Reshaping a nanobody against antibiotic biosynthesis monooxygenase

A proline, the first of two in a row, marks this site on antibiotic biosynthesis monooxygenase from a Geodermatophilaceae bacterium. Its ring sits in a loop, next to a patch of hydrophobic side chains from helices and a strand. The binder is a 125-residue nanobody.

Target sequence: MIIVLAQASARPEHRDALAEALTRASVTSRNDPGCLAYSFHSDVEDANAFTSIERWENREDLDAHLATPHVAELIGGLQGKVTGPPVITVYEVSSSSVVG

Starting nanobody: EVQLVESGGGLVQPGGSLRLSCAASGFDEGIELMAWFRQAPGKEREGVSGISDKSGKTYYADSVKGRFTISSDNAKNTVYLQMNSLRPEDTAVYYCARLLFVTSGFLNPNYVFYWGKGTLVTVSS

Backbone model:
Amino acid sequence: MIIVLAQASARPEHRDALAEALTRASVTSRNDPGCLAYSFHSDVEDANAFTSIERWENREDLDAHLATPHVAELIGGLQGKVTGPPVITVYEVSSSSVVG
Amino acid sequence: EVQLVESGGGLVQPGGSLRLSCAASGFDEGIELMAWFRQAPGKEREGVSGISDKSGKTYYADSVKGRFTISSDNAKNTVYLQMNSLRPEDTAVYYCARLLFVTSGFLNPNYVFYWGKGTLVTVSS
Repeated sequence: MIIVLAQASARPEHRDALAEALTRASVTSRNDPGCLAYSFHSDVEDANAFTSIERWENREDLDAHLATPHVAELIGGLQGKVTGPPVITVYEVSSSSVVG
Repeated sequence: EVQLVESGGGLVQPGGSLRLSCAASGFDEGIELMAWFRQAPGKEREGVSGISDKSGKTYYADSVKGRFTISSDNAKNTVYLQMNSLRPEDTAVYYCARLLFVTSGFLNPNYVFYWGKGTLVTVSS
């Protein structure tokens, strides 16, 4: 099981347009094979900062997702709307449990 | 605004050498995951070489291994491609690129976030 965090900061004048694009990307990405969870979140302390929280069955499914035309379209649509390239971090999960 | 500007292309004889440079500007966090792609006439754009300073890793297409060397100078925000033992089939427009990520050591143009304008390299007698 793989966890992915993708982090990007909107240029202020494009914040709302970016949020809409990320919403559509989330809906589309949830339909990709092996996607267990996918959502974008805005930082409560910085409305321009966005982070995805993603869960994938395995690395192969994540790589296939990254190779889809809709991800390429998302990457292209970020041009000019963000302050720099998104930072994408992959975590390979060895174990997980609910606190309780 | 992010800009990638290539230089150093030109006409060279087979067996010759060229050094390409890519000056990057507008990056807040410096350069990382930089690569060279090329597009020969009538062919698709293909990955040539890539570098990650943070991981210390380099990547080369099989067709250029041993002949091309990628390097970077973070103080100058510049990436270089030293091309030795050039062949006519190396003739192409060479593009500097900034990737978002690399999967399985593979240079995929769909992972490019920023492209340069390109510089022409012609290898001919």

All structures and binding effects here come from computation, not measurement. Numbering runs sequentially along each chain and follows no antibody scheme.

That proline is the target's P85. The nanobody initially binds through its CDR3 loop: R98, L100, F113 and Y114 gather around P85, while F101, T103, N110 and Y111 reach the helical surface. Every mutation is in the nanobody, and each mutant is built on and compared with the baseline, the best design so far.

Note on R98M+F101V+T103R+F113L: predicted binding drops steeply. In the baseline, R98 rests on target P85, F101 on L66 and I88, T103 on D63 and L66, and F113 on a broad patch running from I75 to P86. The mutant has no dependable pose. Shrinking two aromatic side chains may cost much of the packing, but the four effects cannot be separated.

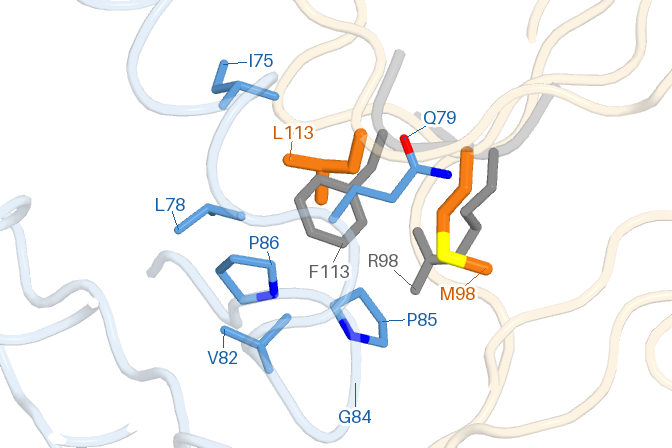
F113L and R98M near target I75, L78, Q79 and P85, with old side chains gray, new ones orange and target residues blue. Only one of the repeated predictions is pictured each time, with dashes for its possible hydrogen bonds; the discussion ignores those that don't recur across predictions.

As for L100W+F113L, the binder is predicted to end up binding worse. L100 and F113 both lie against target I75, P85 and P86, so this mutant enlarges one neighbor and shrinks the other. No reliable pose emerges, which suggests that bulk cannot simply be moved from one position to the other.

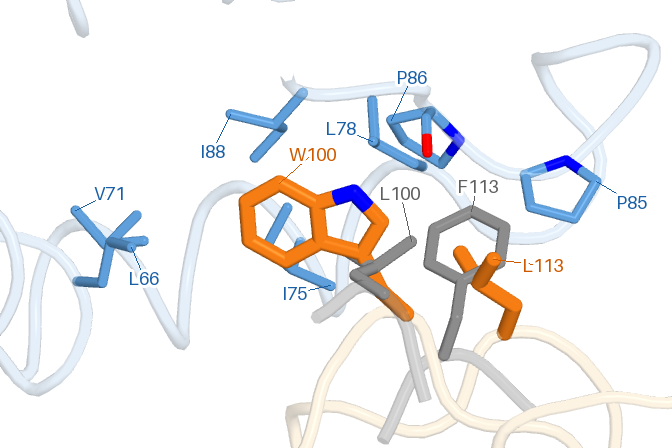
F113L and L100W with target I75, L78, P85 and P86.

All told, the Y111F mutant is expected to bind the target about as well as the baseline. The CDR3 ring lies against target L66 and A67 with or without its hydroxyl, so that group appears to contribute little. The baseline keeps its tyrosine.

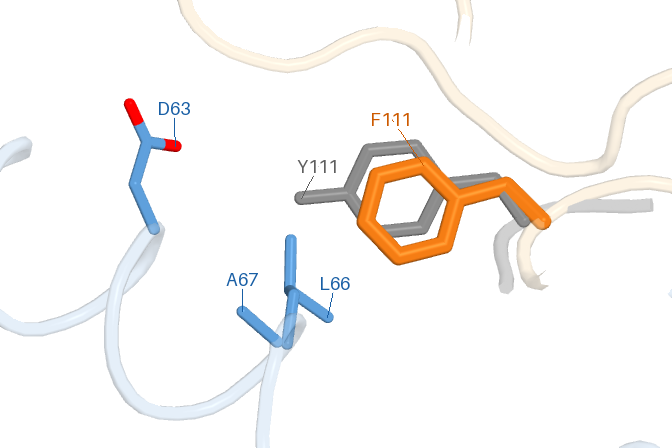
Y111F beside target D63, L66 and A67.

I31L+S104R+F106V+Y111F is a predicted gain for binding. The ring at 111 now leaves target L66 and A67 for I75, another good hydrophobic partner. Position 104 only grazes target D63, whether serine or arginine, and neither 31 in CDR1 nor 106 in CDR3 makes lasting contact. Y111F alone was neutral, so the gain seems to need at least one of its companions. All four mutations enter the baseline.

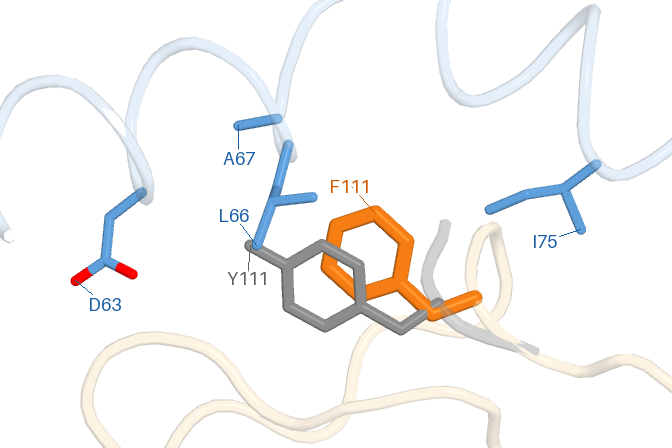
Y111F with target D63, L66, A67 and I75.

Note on F101L+V112D+F113L+Y114D: modelled binding falls sharply. Before the change, F101 covers target L66, I75 and I88, V112 brushes Q79, and F113 and Y114 both meet P85. Afterward, the nanobody has no trustworthy placement. It gives up three rings and brings two carboxylates toward a mostly nonpolar surface, where they would probably be costly to strip of water.

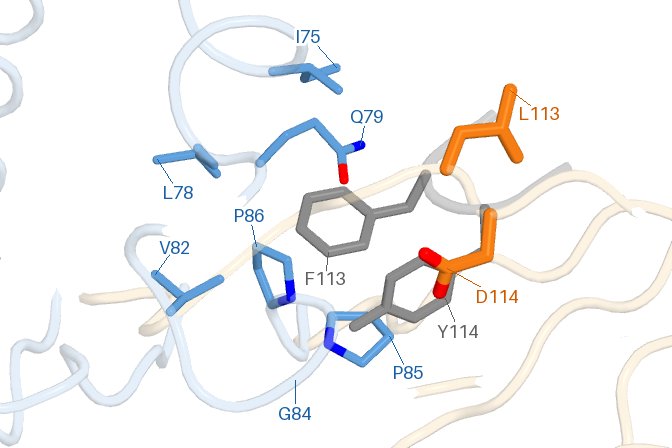
F113L and Y114D, laid onto the earlier design's pose, near target L78, Q79, P85 and P86.

As for F101Q, the binder ends up binding far worse in the prediction. This single mutation is enough to leave the pose uncertain. Target L66, I75 and I88 offer the phenyl ring a bed of hydrocarbon, and a flexible, polar glutamine probably can neither fill that space nor satisfy its amide there.

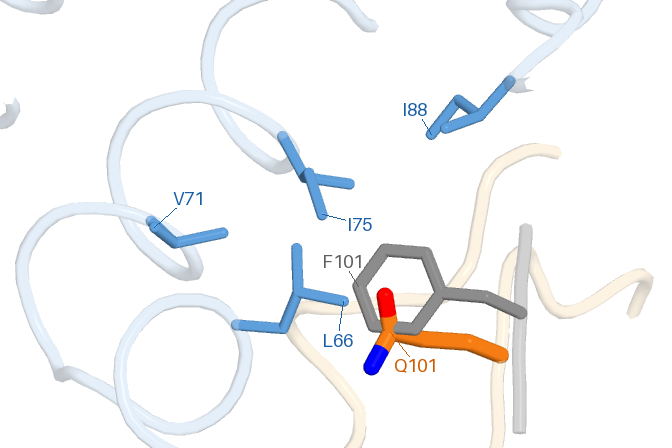
F101Q among target L66, V71, I75 and I88.

All told, the F113Y mutant is computed to bind the target more weakly. Tyrosine keeps the phenylalanine's contacts with target L78, Q79, V82, G84, P85 and P86, including the backbone hydrogen bond to Q79. The contacts therefore do not explain the loss. One possibility is that the added hydroxyl sits poorly in this largely nonpolar pocket.

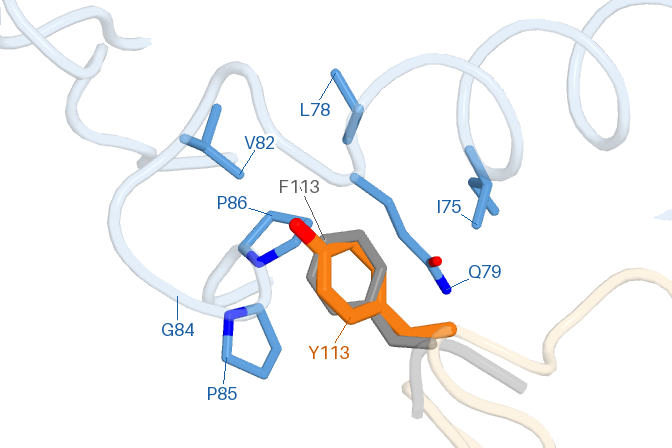
F113Y with target L78, Q79, V82, G84, P85 and P86.

E29Y+E32V+F113I+Y114S is a large predicted loss for binding. The two CDR1 glutamates only skim target V87, whereas F113 fills the pocket beside P85 and Y114 leans on that proline. The mutant cannot be placed with confidence. Replacing those rings with a branched isoleucine and a small serine is the likelier cause, though no mutation is isolated.

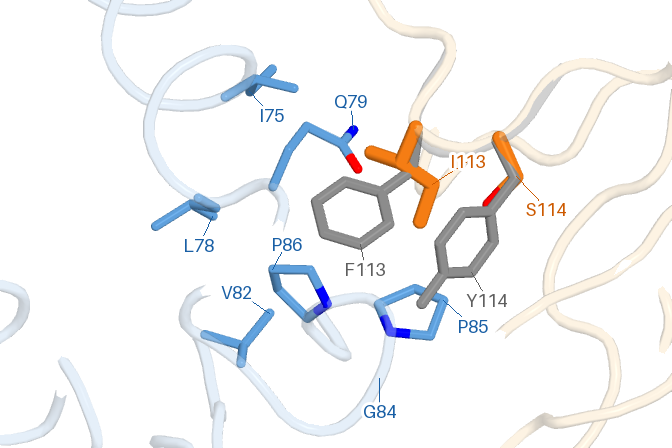
F113I and Y114S, laid onto the earlier design's pose, near target L78, V82, P85 and P86.

Note on E29R+R98S+L100I+F101W: computed binding goes down. S98 keeps only a faint hold on target P85, and I100 trades P85 for I88. W101 reaches target V90 but leaves I75, while R29 merely grazes S9 and V87. Elsewhere, the nanobody's D28 gains a hydrogen bond to target T83, F113 picks up I75, and T103 loses L66. The new contacts apparently do not repay the disturbed packing.

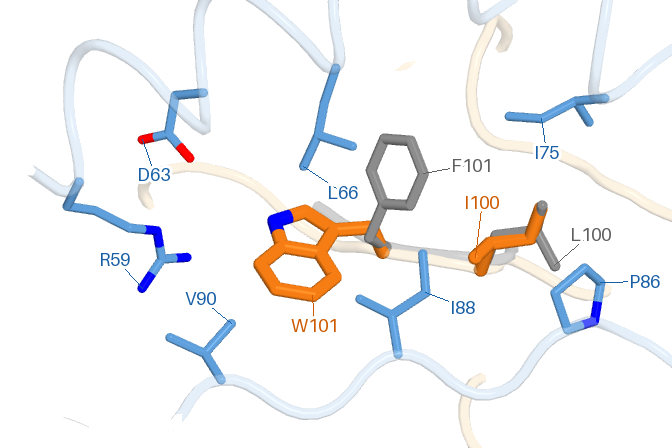
F101W and L100I with target L66, I75, P86, I88 and V90.

As for F113W, the binder is expected to end up binding better. Tryptophan retains the contacts from target L78 to P86 and the backbone hydrogen bond to Q79, and it also reaches I75. Unlike tyrosine, which adds a polar tip, the indole adds broad, flat surface that likely fills the pocket more completely. W113 joins the baseline.

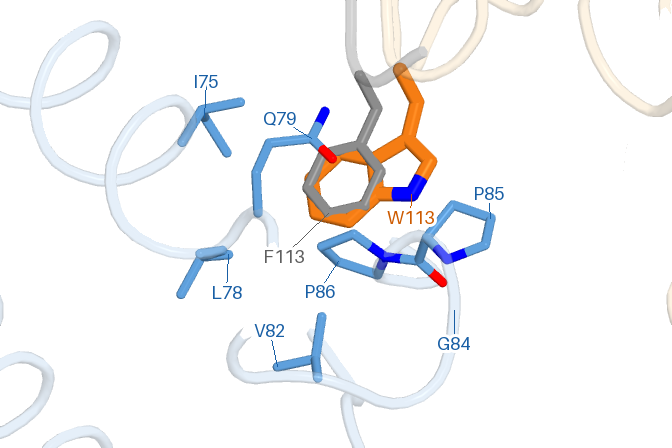
F113W with target I75, L78, Q79, V82, P85 and P86.

All told, the L100S+T103I mutant is predicted to bind the target far more weakly. L100 bridges target I75, P85 and P86 in the baseline, and T103 touches L66. With both changed, no convincing pose remains. Serine may leave a gap between the helix and the prolines, isoleucine may crowd L66, or both may happen.

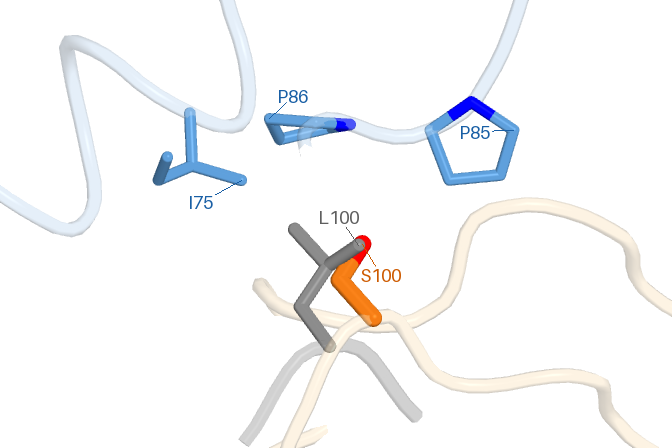
L100S near target I75, P85 and P86.

L100F+R104Y+F111S+Y114K is a heavy loss for modelled binding. F100 keeps the leucine's partners, but S111 abandons target V71, A72 and I75, and K114 lets go of P85. Position 104 moves from target A64 to R59. The whole pose shifts, and a new hydrogen bond from the nanobody's N110 to the backbone of target A67 seems too little to offset the lost ring packing.

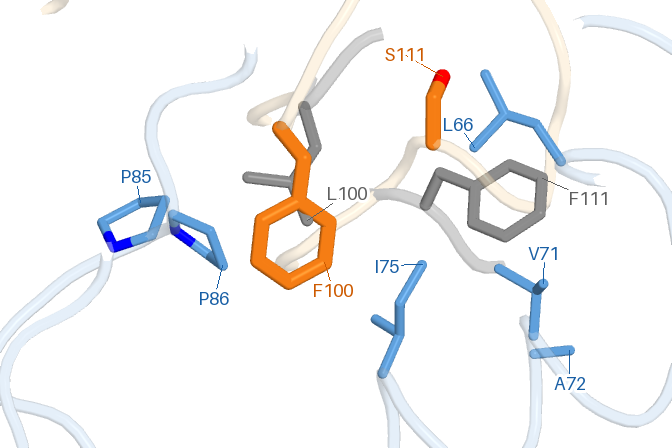
L100F and F111S with target V71, A72, I75, P85 and P86.

Note on G30S+E32P+L99M+T103A: predicted binding goes up. S30 brings CDR1 against target V87, and its neighbor L31 settles on P85. The smaller A103 touches target A67 as well as L66, R104 also reaches A67, and N110 forms a hydrogen bond to the backbone of A72. P32 and M99 make no lasting contact. Meanwhile, L100 releases target I75 and P85, and Y114 releases P85.

The nanobody seems to reseat itself, perhaps because alanine permits a closer approach to the helix and proline stiffens CDR1. No one mutation can claim the credit, and all four pass into the baseline.

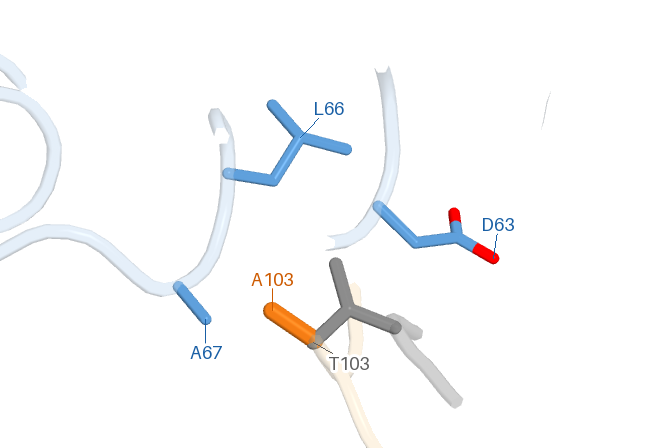
T103A beside target D63, L66 and A67.

As for K54G, the binder ends up binding worse in the model. This CDR2 position has no stable target contact before or after. Even so, S30 loses target V87 and N110 loses its hydrogen bond to A72, while L100 and Y114 recover their earlier partners. Glycine may loosen the loop and indirectly undo part of the reseating.

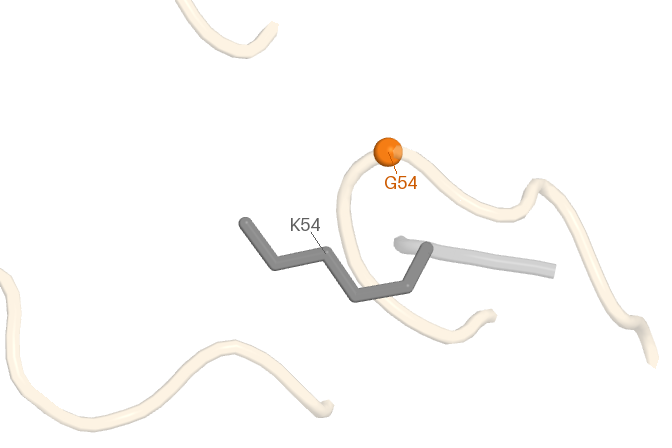
K54G, with no target residue close enough to be drawn.

All told, the S30G+F101Y+F111S+V112I mutant is expected to bind the target more weakly. G30 loses target V87, and S111 loses V71, A72 and I75. Y101 makes a hydrogen bond to the backbone of target L66 but gives up I88, and I112 still only brushes Q79. L31 leaves P85, and A103 and R104 leave A67, although L100 regains I75 and P85 and A103 meets D63. Again, a new hydrogen bond does not appear to compensate for lost packing.

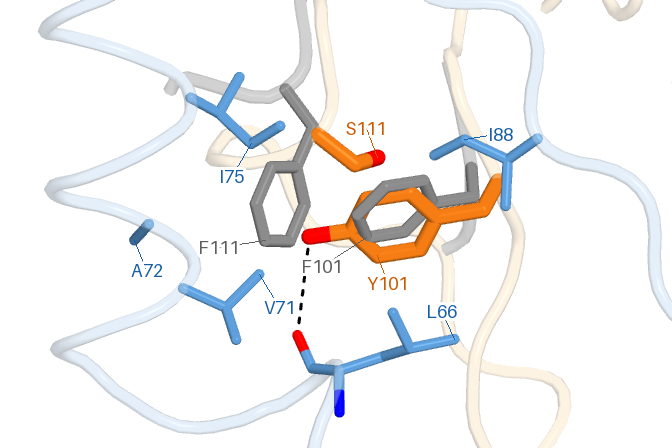
F101Y and F111S with target L66, V71, A72, I75 and I88.

E29P is predicted to be roughly binding-neutral. Neither glutamate nor proline at this CDR1 position holds on to the target, so removing the charge and restricting the backbone seem to matter little here. The baseline stays as it is.

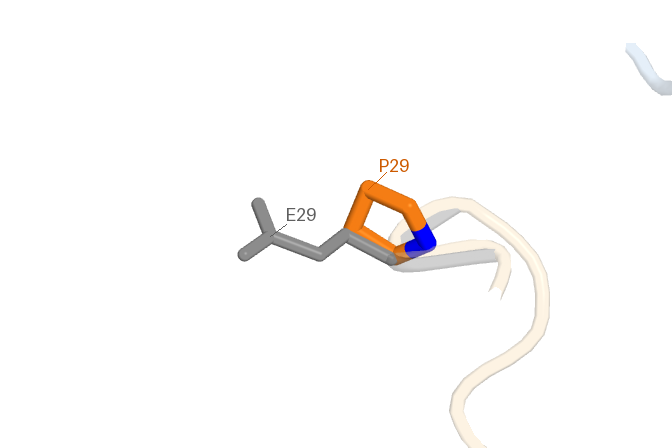
E29P, with no target residue near enough to be shown.

Note on E29P+L33V: computed binding rises. Neither CDR1 position engages the target before or after, so contacts offer no explanation. Since E29P alone was neutral, the gain points to L33V, by itself or together with the proline, perhaps through the shape of the loop. Both mutations are kept.

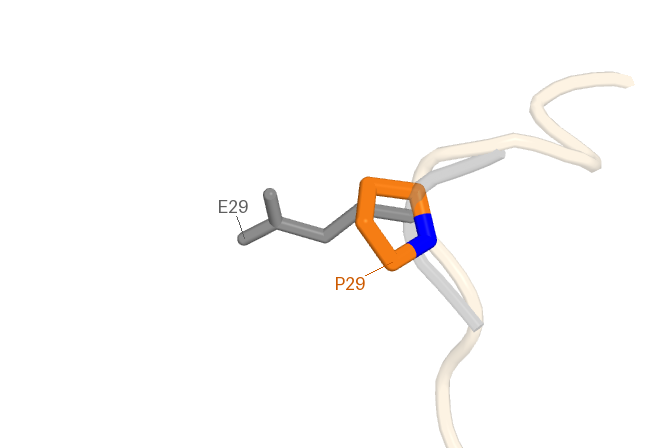
E29P, drawn without target residues because none lies close enough.

This mutant is the best design overall, with a confidently modelled interface and far better predicted binding than the start. It carries E29P+G30S+I31L+E32P+L33V in CDR1 and L99M+T103A+S104R+F106V+Y111F+F113W in CDR3.

Final nanobody: EVQLVESGGGLVQPGGSLRLSCAASGFDPSLPVMAWFRQAPGKEREGVSGISDKSGKTYYADSVKGRFTISSDNAKNTVYLQMNSLRPEDTAVYYCARMLFVARGVLNPNFVWYWGKGTLVTVSS

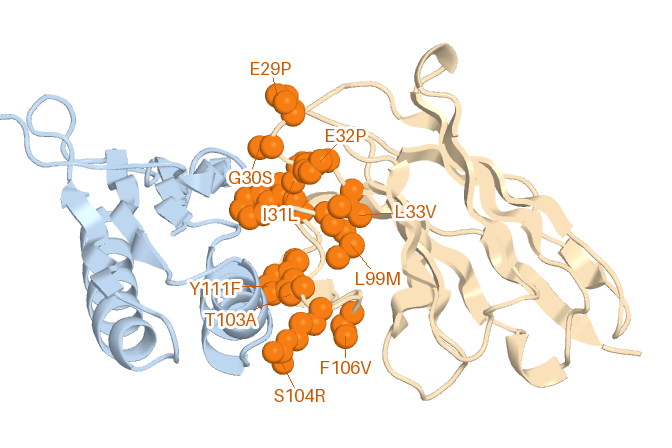
The whole final complex, with the target pale blue, the nanobody pale orange and side chains that differ from the start as orange spheres.

For this target, the predictions favor aromatic packing from CDR3. Position 113 does best with tryptophan, which fills the pocket formed by target L78, Q79, V82, G84, P85 and P86 while its backbone hydrogen bonds to Q79. Position 101 does best with phenylalanine against target L66 and I88. A ring at 111 covers target V71, A72 and I75, and leucine at 100 rests on P86.

Around this core, the favored design has a small alanine at 103 against target L66 and A67, arginine at 104 along D63, A64 and A67, and asparagine at 110 bonded to the backbone of A72. In CDR1, S30 and L31 extend the interface to target V87 and P85. The evidence for these comes from combined changes, so their individual worth is less certain.

The predictions argue against glutamine at 101, tyrosine at 113 and glycine at 54, each a loss on its own. Aliphatic side chains at 101 or 113, serine at 111 and any replacement of L100 appear only in combinations that fare worse. Above all, the models favor keeping the hydrophobic patch beside the target's prolines well covered, even when giving up some of that packing would bring a new hydrogen bond.